# Tuning a minibinder against a Caulobacter DUF1801 protein

The target is a DUF1801 domain-containing protein from Caulobacter.

Target sequence: MVQSRAANVDDFMQEVAPERRPALDQLRTLCLRAFGPESECMAFGMPAYGPPKLPWIAFNSQKQHIAFYVGQTAMEAFSARLADIDHGKGCVRWRRPDKMDFDLIADMLEHVRLRTKQDPA

Starting binder: PSSLIDIIFKIFREILERIIKILQSFREEAKDKDQEDEIDNLIDILLDFFFYFFRQILFKLEKLKRRKRLKKKKQ

This is the structural model for those sequences.
């Protein structure tokens, strides 16, 4: 699925294919640790964290990959560690859940967290 | 000014949400997997652009707002 109609992330997680669910649960856990449960919402049909109108990060289970949207500043800061990973300008992609680099993800989330704390909106 | 920029973000967010809903409607009526894949790629491009473009602009504007506040408090 690309766009979920789920009203909350708990319902979204029930829609995720069983082979991807443990990886997305771990990703969700890291996001909740970084931003707290009050930041969690559904935006653009996917789990998102931050102000609902302009979330700082989001993730989704796409047809061909898991997508992690984190924005340009984090993508630039981690460009060396992303060199061998499929990525866009503001997102990182993994076709295989077992290839997801949760240490990288945690470090990127911490980078975003510190920037939001330094310049709270 | 911040209020104009907030309005621009709200309008663009609403347009993006509407475009994604339209693309999802086309996806539900897609004739084959290639058409589904094209639509899914378009949605991925739009979301990548949103997080690249608007997050970058918001960060720069918040930085400028912070500098203005600090300058105001010193004088």
């Amino acid at each position: 699925m690309v766009q979920s109609r789920a009203a909350n992330v708990d319902d979204f997680m029930q829609e995720v294919a069983p082979e991807r669910r443990p990886a997305l649960d771990q990703l969700r856990t890291l996001c909740l640790r970084a931003f707290g449960p009050e930041s969690e919402c559904m935006a653009f049909g996917m789990p998102a964290y931050g102000p609902p109108k302009l979330p700082w990060i989001a993730f989704n289970s796409q047809k061909q990959h898991i997508a992690f949207y984190v924005g340009q500043t984090a993508m630039e800061a981690f460009s060396a560690r992303l060199a061998d990973i499929d990525h866009g300008k503001g997102c990182v992609r993994w076709r295989r859940p077992d290839k997801m680099d949760f240490d990288l993800i945690a470090d990127m989330l911490e980078h975003v967290r510190l920037r939001t704390k330094q310049d709270p909106a | 000014p911040s209020s104009l920029i907030d309005i621009i973000f709200k309008i663009f967010r609403e347009i993006l949400e509407r475009i994604i809903k339209i693309l999802q409607s086309f996806r539900e009526e897609a004739k084959d997997k290639d058409q589904e894949d094209e639509i899914d790629n378009l949605i991925d491009i739009l979301l990548d652009f949103f997080f690249y473009f608007f997050r970058q602009i918001l960060f720069k504007l918040e930085k400028l707002k912070r500098r203005k506040r600090l300058k105001k408090k010193k004088q």

All structures and outcomes here are computed predictions, untested by experiment.

## Around the target's Phe44 and Leu54

The first mutant is Phe9Trp + Leu16Ala + Asp40Lys + Arg66Ser. In the starting binder, our initial template, Phe9 and Leu16 rest on target Leu54 and Phe44 respectively, Asp40 grazes target Val2 and Lys63, and Arg66 pairs with target Asp119. The modelled interaction gets weaker. No reliable pose emerges, so lost hydrophobic cover on Phe44 is only one possible cause.

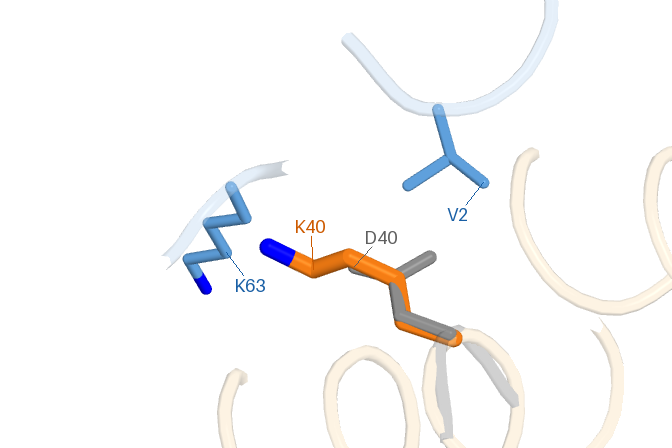
Asp40Lys overlaid on the template's pose, with the old side chain gray, the new one orange, and target Val2 and Lys63 blue. Here and below, any dashes link polar atoms that lie close in one sampled model; some don't hold up in repeat predictions, and the text doesn't count them.

Leu16Gln + Arg27Lys + Lys33Glu changes the same leucine and two residues that skim target Lys63. This mutant is predicted to bind more weakly. Its placement is uncertain, but a polar amide may be a poor partner for the target's Phe44 ring.

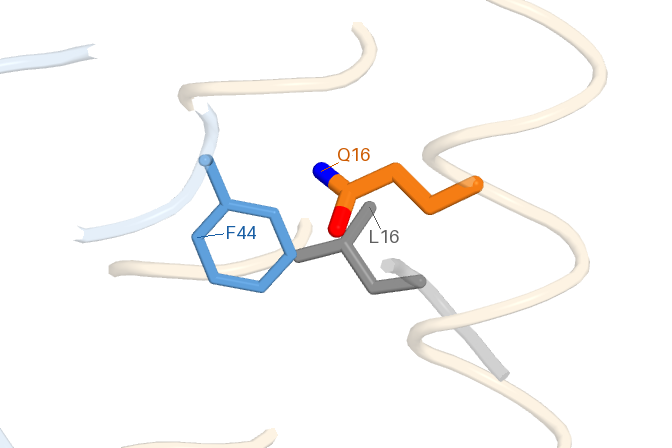
Leu16Gln beside target Phe44.

Next is Arg13Glu + Phe51Asn + Tyr52Gln. Binder Arg13 lies against target Phe44 and Lys53, Phe51 nestles between target residues 55–58 and Tyr69, and Tyr52 meets target Gln72 and Lys89. The result is a poorer predicted binder, with no dependable pose. Removing two aromatic rings plausibly leaves too much surface unfilled.

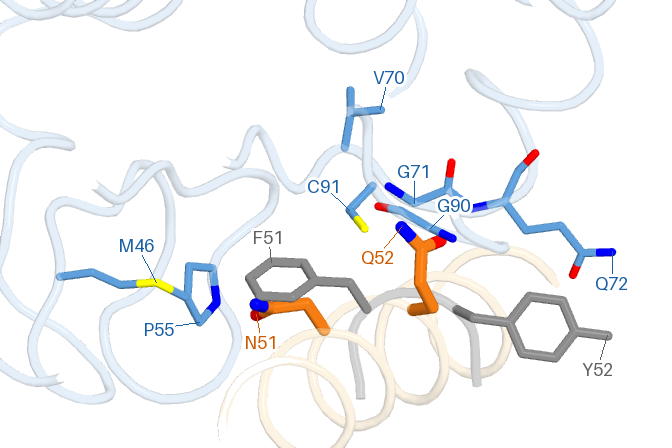
Phe51Asn + Tyr52Gln overlaid on the template's pose, near target Met46, Pro55 and Gln72.

In Asp48Ile + Phe50Asn + Gln56Ser, the original aspartate hydrogen-bonds to the target's 89–91 backbone, the phenylalanine covers target Phe44 and Leu54, and the glutamine bonds to target Gln72. The combination is predicted to be harmful. It cannot be placed confidently, perhaps because it puts a greasy side chain against polar backbone and a polar one against a greasy patch.

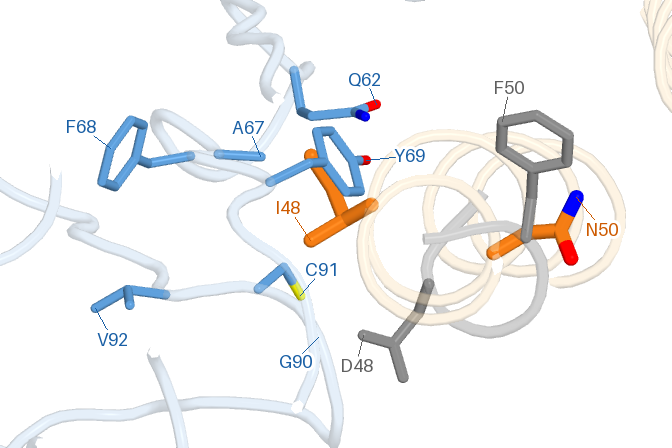
Asp48Ile + Phe50Asn overlaid on the template's pose, near target Tyr69, Gly90 and Cys91.

## Along the target's Pro52–Trp56 stretch

Arg13Leu + Lys33Ile + Phe59Asp replaces an arginine bonded to the backbone of target Pro52 and Lys53, a lysine near target Lys63, and a ring on target Arg115. Predicted binding hardly changes, and the template stays. Leu13 still leans on target Lys53 while Asp59 has no lasting partner, suggesting the lost contacts are dispensable.

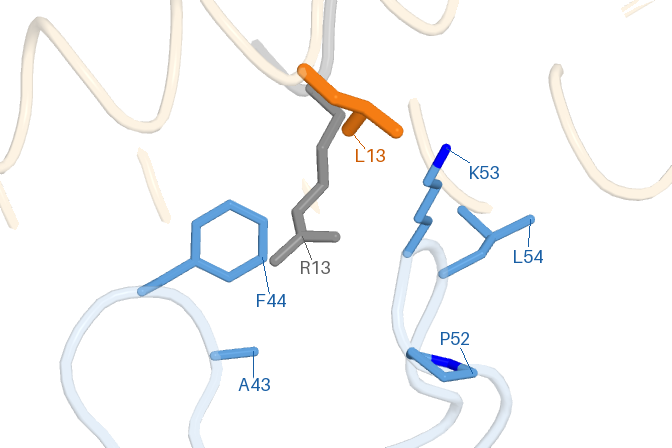
Arg13Leu with target Phe44, Pro52 and Lys53.

Lys33Arg + Arg55Tyr alters that lysine again, plus an arginine that runs along target residues 54–56 and bonds to the Leu54 backbone. The pair is predicted to be harmless, but is not kept. Tyr55 touches target Trp56, and Arg33 approaches the like-charged target Lys63. A new hydrogen bond from binder Glu17 to the target's Phe44 backbone may offset the losses.

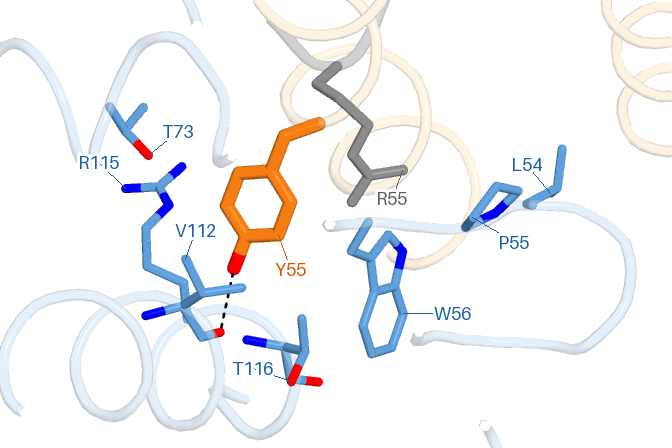
Arg55Tyr with target Leu54, Pro55 and Trp56.

Ile20Leu + Asp37Lys + Phe49Tyr + Leu58Tyr spans both binder helices. Ile20 contacts target Gln3 and Phe44, Asp37 forms a salt bridge with target Lys63, Phe49 has no regular partner, and Leu58 sits on target Leu54. The modelled interaction gets stronger, making this the template. Leu20 and Tyr58 retain target Phe44 and Leu54, but the salt bridge disappears, and the contacts do not explain the gain.

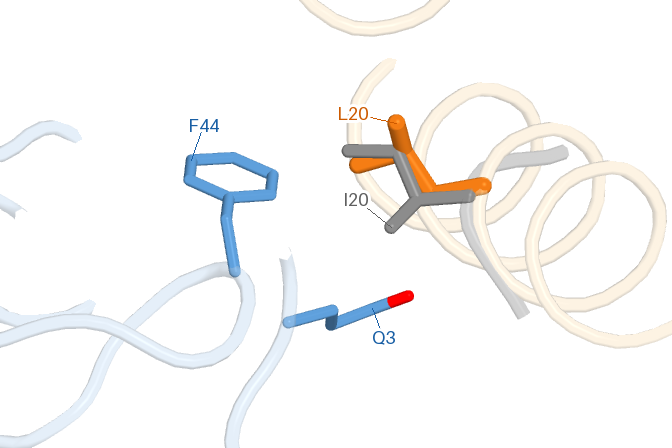
Ile20Leu with target Gln3 and Phe44.

Arg13His + Lys37Asp + Phe50Tyr reverts the unengaged Lys37 and changes two residues lying on target Phe44. It is predicted to bind more tightly and is carried forward. His13 and Tyr50 stay on that ring, Asp37 regains target Lys63, and binder Lys10 and Glu14 now reach target Lys53. Better charge pairing with the target's lysines probably contributes.

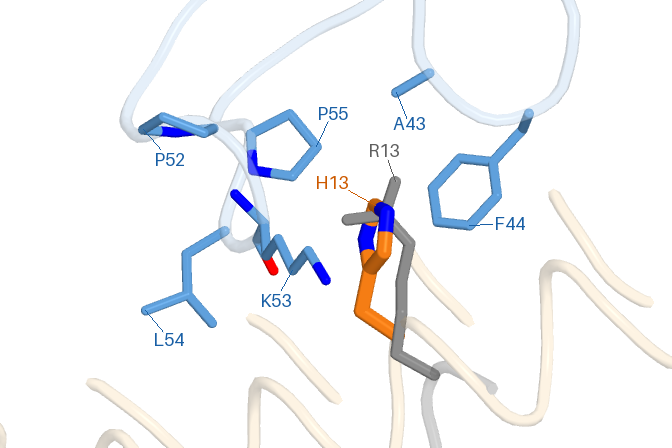
Arg13His with target Phe44, Pro52 and Lys53.

## From the target's Phe44 to its Gly90 loop

In Leu16Gln + Asp48Ser + Glu62Lys, the outgoing leucine touches target Phe44, the aspartate grips the target's 89–91 backbone, and the glutamate makes no stable contact. This is a far poorer predicted binder. Gln16 still meets Phe44, but Ser48 only brushes the loop, and binder Lys10 and Glu14 release target Lys53. Either interface mutation could be responsible.

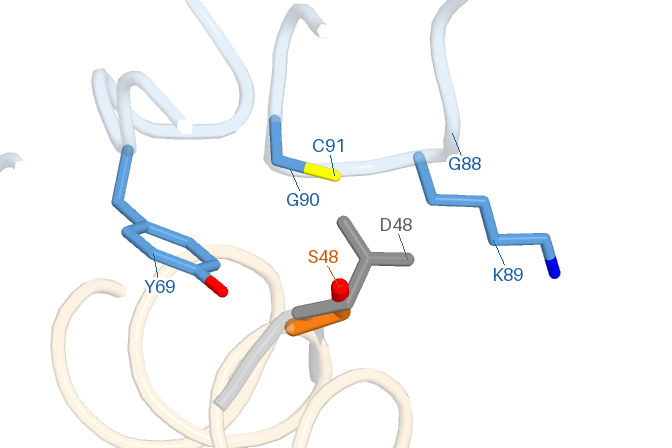
Asp48Ser with target Tyr69, Lys89, Gly90 and Cys91.

Leu16Ile + Glu17Thr + Glu36Gln + Arg55Lys changes two neighbours of target Phe44, a glutamate skimming target Lys63, and the arginine bonded to the backbone of target Leu54 and Pro55. The modelled interaction holds level, so the template stands. Ile16 stays on Phe44 and Lys55 keeps the Pro55 bond, while Thr17 nearly loses touch. Similar chemistry at 16 and 55 likely preserves enough of the fit.

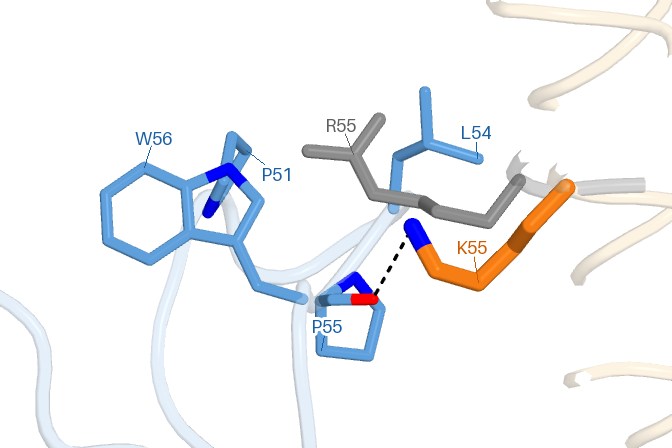
Arg55Lys with target Leu54, Pro55 and Trp56.

Asp48Ser + Phe53Tyr + Glu62Lys again replaces the loop-gripping aspartate, along with two residues lacking steady partners. The set is predicted to be helpful and becomes the template. Ser48 rests on target Gly90, Tyr53 grazes target Gln72 and Lys89, and binder Asp44 engages target Tyr69 and Arg93. Since Asp48Ser + Glu62Lys is tolerated here, Leu16Gln is the likelier culprit two mutants back.

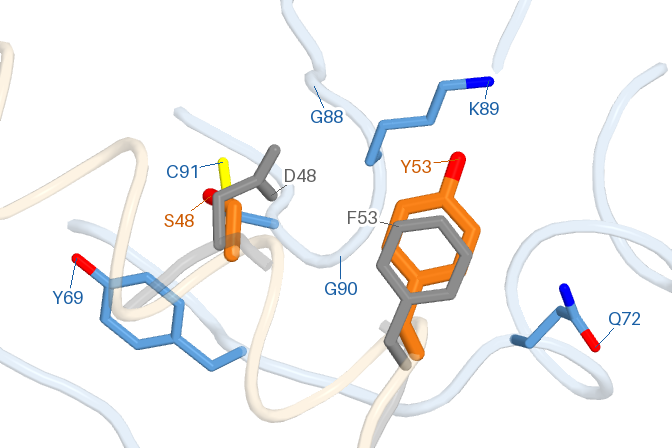
Asp48Ser + Phe53Tyr with target Gln72, Lys89 and Gly90.

Phe9Ala + Leu47Val shrinks a ring that now only skims target Lys53 and Leu54, and a leucine set against target Phe44, Met46 and Tyr69. It is a better predicted binder and takes over as template. Ala9 settles on Leu54, Val47 keeps the leucine's partners, and binder Ser48 and Tyr50 gain target Tyr69 and Pro55. Less bulk may let the helices seat more closely.

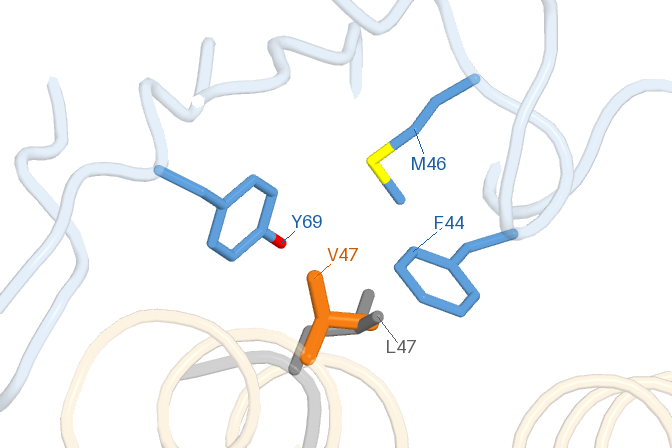
Leu47Val with target Phe44, Met46 and Tyr69.

## Toward the target's N-terminus

Ala9Asn + Glu17Asn + Leu20Phe + Tyr58Ile changes two residues on target Leu54 (9 and 58) and two on target Phe44 (17 and 20). The modelled interaction gets much weaker. Asn9 bonds to the target's Lys53 backbone and Phe20 presses on target Gln3, but Asn17 loses the Phe44 backbone bond and Ile58 loses target Ala121. A disturbed fit around Phe44 is one plausible cause.

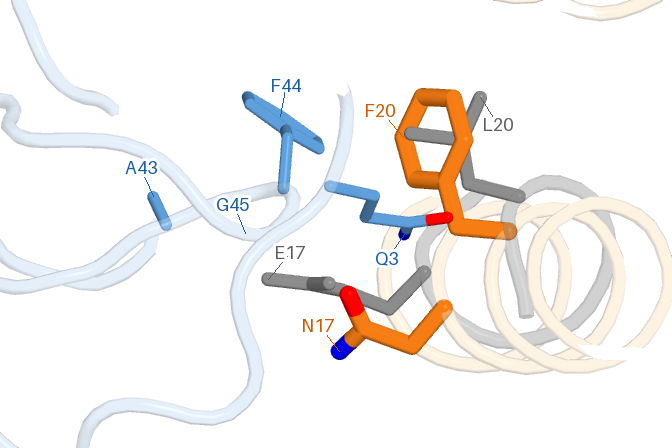
Leu20Phe + Glu17Asn with target Gln3 and Phe44.

Ala30Ser + Ile43Gln involves a binder loop residue off the interface and an isoleucine touching target Val2. The mutant is predicted to bind about as tightly, leaving the template unchanged. Gln43 only brushes target Gln3, so hydrophobic packing at this edge seems optional.

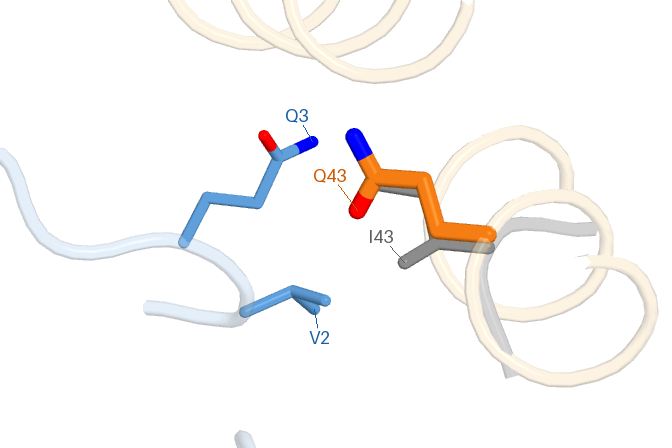
Ile43Gln with target Val2 and Gln3.

## Around the target's Tyr69

Next comes Leu20Val + Phe51Leu + Tyr52Phe. Binder Leu20 rests on target Phe44, Phe51 fills a hollow lined by target Phe44, residues 55–58, Tyr69 and Val70, and Tyr52 contacts target Gln72, Met75, Lys89 and Gly90. Predicted binding is far weaker, with no trustworthy pose. Leucine, like asparagine earlier, may fail to fill the ring's space, though neither is tested alone.

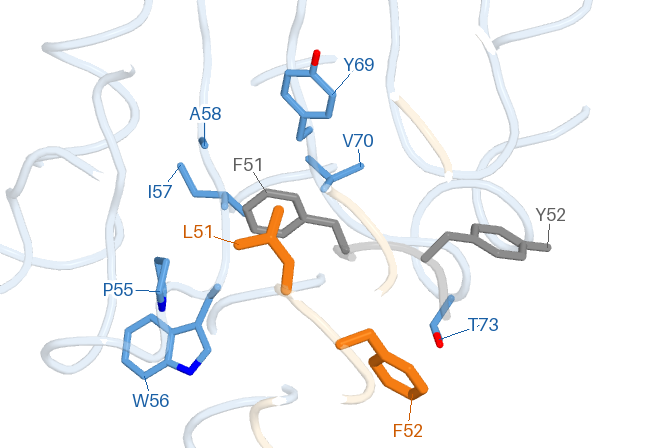
Phe51Leu + Tyr52Phe with target Pro55, Trp56, Tyr69 and Val70.

In Asp44Leu + Ser48Ile + Tyr58Met, the original aspartate bonds to target Tyr69 and Arg93, the serine touches target Tyr69 and Gly90, and the tyrosine lies on target Leu54 and Ala121. The trio is predicted to be very harmful. Leu44 meets target Val2 instead, Ile48 scarcely reaches Tyr69, and Met58 disengages. The lost salt bridge likely matters, and branched isoleucine may again fit the loop poorly.

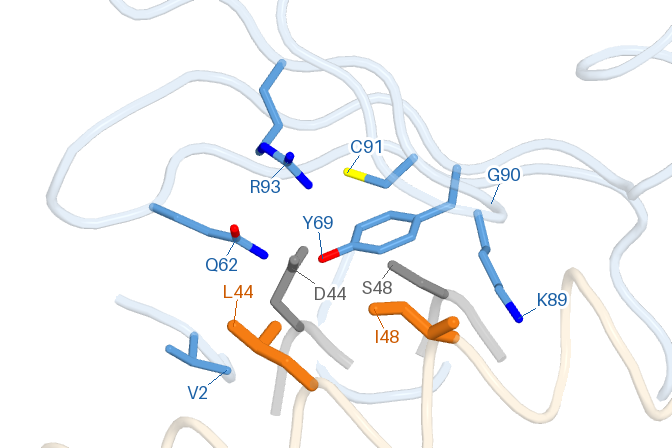
Asp44Leu + Ser48Ile with target Tyr69, Gly90 and Arg93.

## The target's Lys63 and Gln72 flanks

Leu16Tyr + Lys21Arg + Glu36Lys + Asp37Asn replaces the leucine on target Phe44, a lysine grazing target Gln3, and the acids paired with target Lys63. This mutant is predicted to bind more weakly. Tyr16 keeps Phe44, but the salt bridges vanish and Arg21 nears target Arg5. Added positive charge probably suits this basic edge badly.

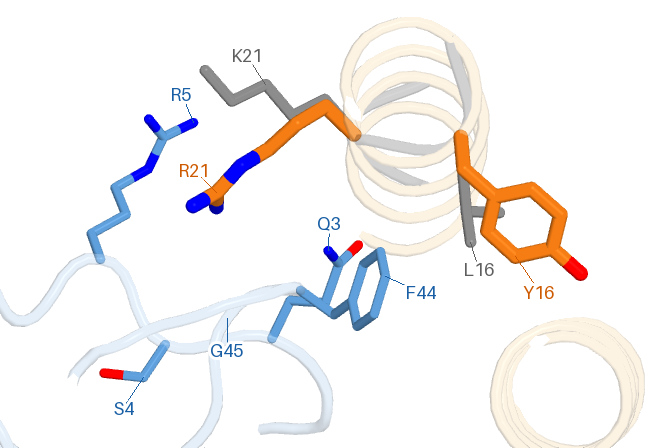
Lys21Arg + Leu16Tyr with target Gln3, Arg5 and Phe44.

Leu16Val + Asp37Glu + Tyr52Val + Arg55Thr alters, in order, the binder's contacts with target Phe44, Lys63, the Gln72–Met75 patch and the Leu54 backbone. The outcome is a much poorer predicted binder. Val16 keeps Phe44, but Val52 loses target Met75 and Gly90, and Glu37 and Thr55 find no stable partners. Several losses probably add up.

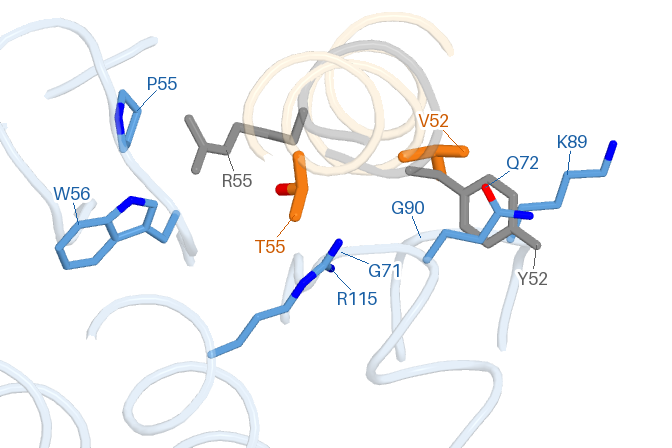
Tyr52Val + Arg55Thr with target Pro55, Trp56, Gln72 and Lys89.

## What this target wants

The best design is the template that emerges from Phe9Ala + Leu47Val. It also carries Arg13His, Ile20Leu, Asp48Ser, Phe49Tyr, Phe50Tyr, Phe53Tyr, Leu58Tyr and Glu62Lys. Its interface is confidently modelled, and it is predicted to bind far more tightly than the start.

Final binder: PSSLIDIIAKIFHEILERILKILQSFREEAKDKDQEDEIDNLIDILVSYYFYYFRQIYFKLKKLKRRKRLKKKKQ

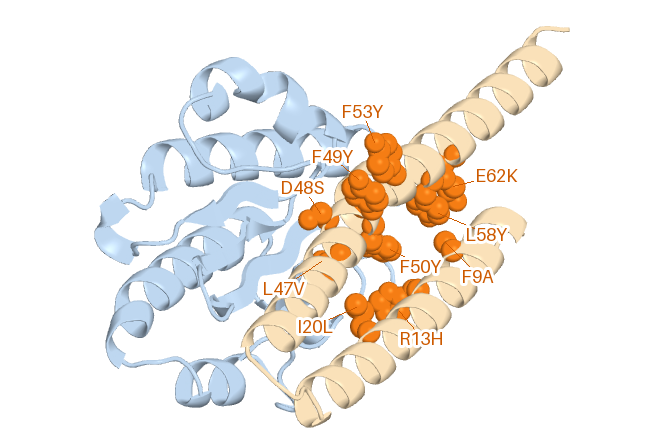
The final complex, with the target pale blue, the binder pale orange, and side chains that differ from the start as orange spheres.

The predictions favor a hydrophobic centre over the target's Phe44 and Tyr69. On the binder, that means leucine or isoleucine at 16, leucine at 20, a compact valine at 47, and aromatic rings at 50 to 52, especially Phe51. Small Ala9 and aromatic Tyr58 cover target Leu54.

Around that centre they favor acids facing the target's bases: Asp44 for target Arg93, and Glu36 and Asp37 for target Lys63, although Asp37 is not indispensable. Serine or aspartate at 48 suits the target's Gly90 loop, while binder positions 13, 33, 43 and 59 tolerate some variety.

Because the mutations come in groups, individual blame remains an inference. Still, the predictions argue against glutamine at 16, isoleucine at 48, a hydrophobic residue at 44, and non-aromatic side chains at 51 and 52.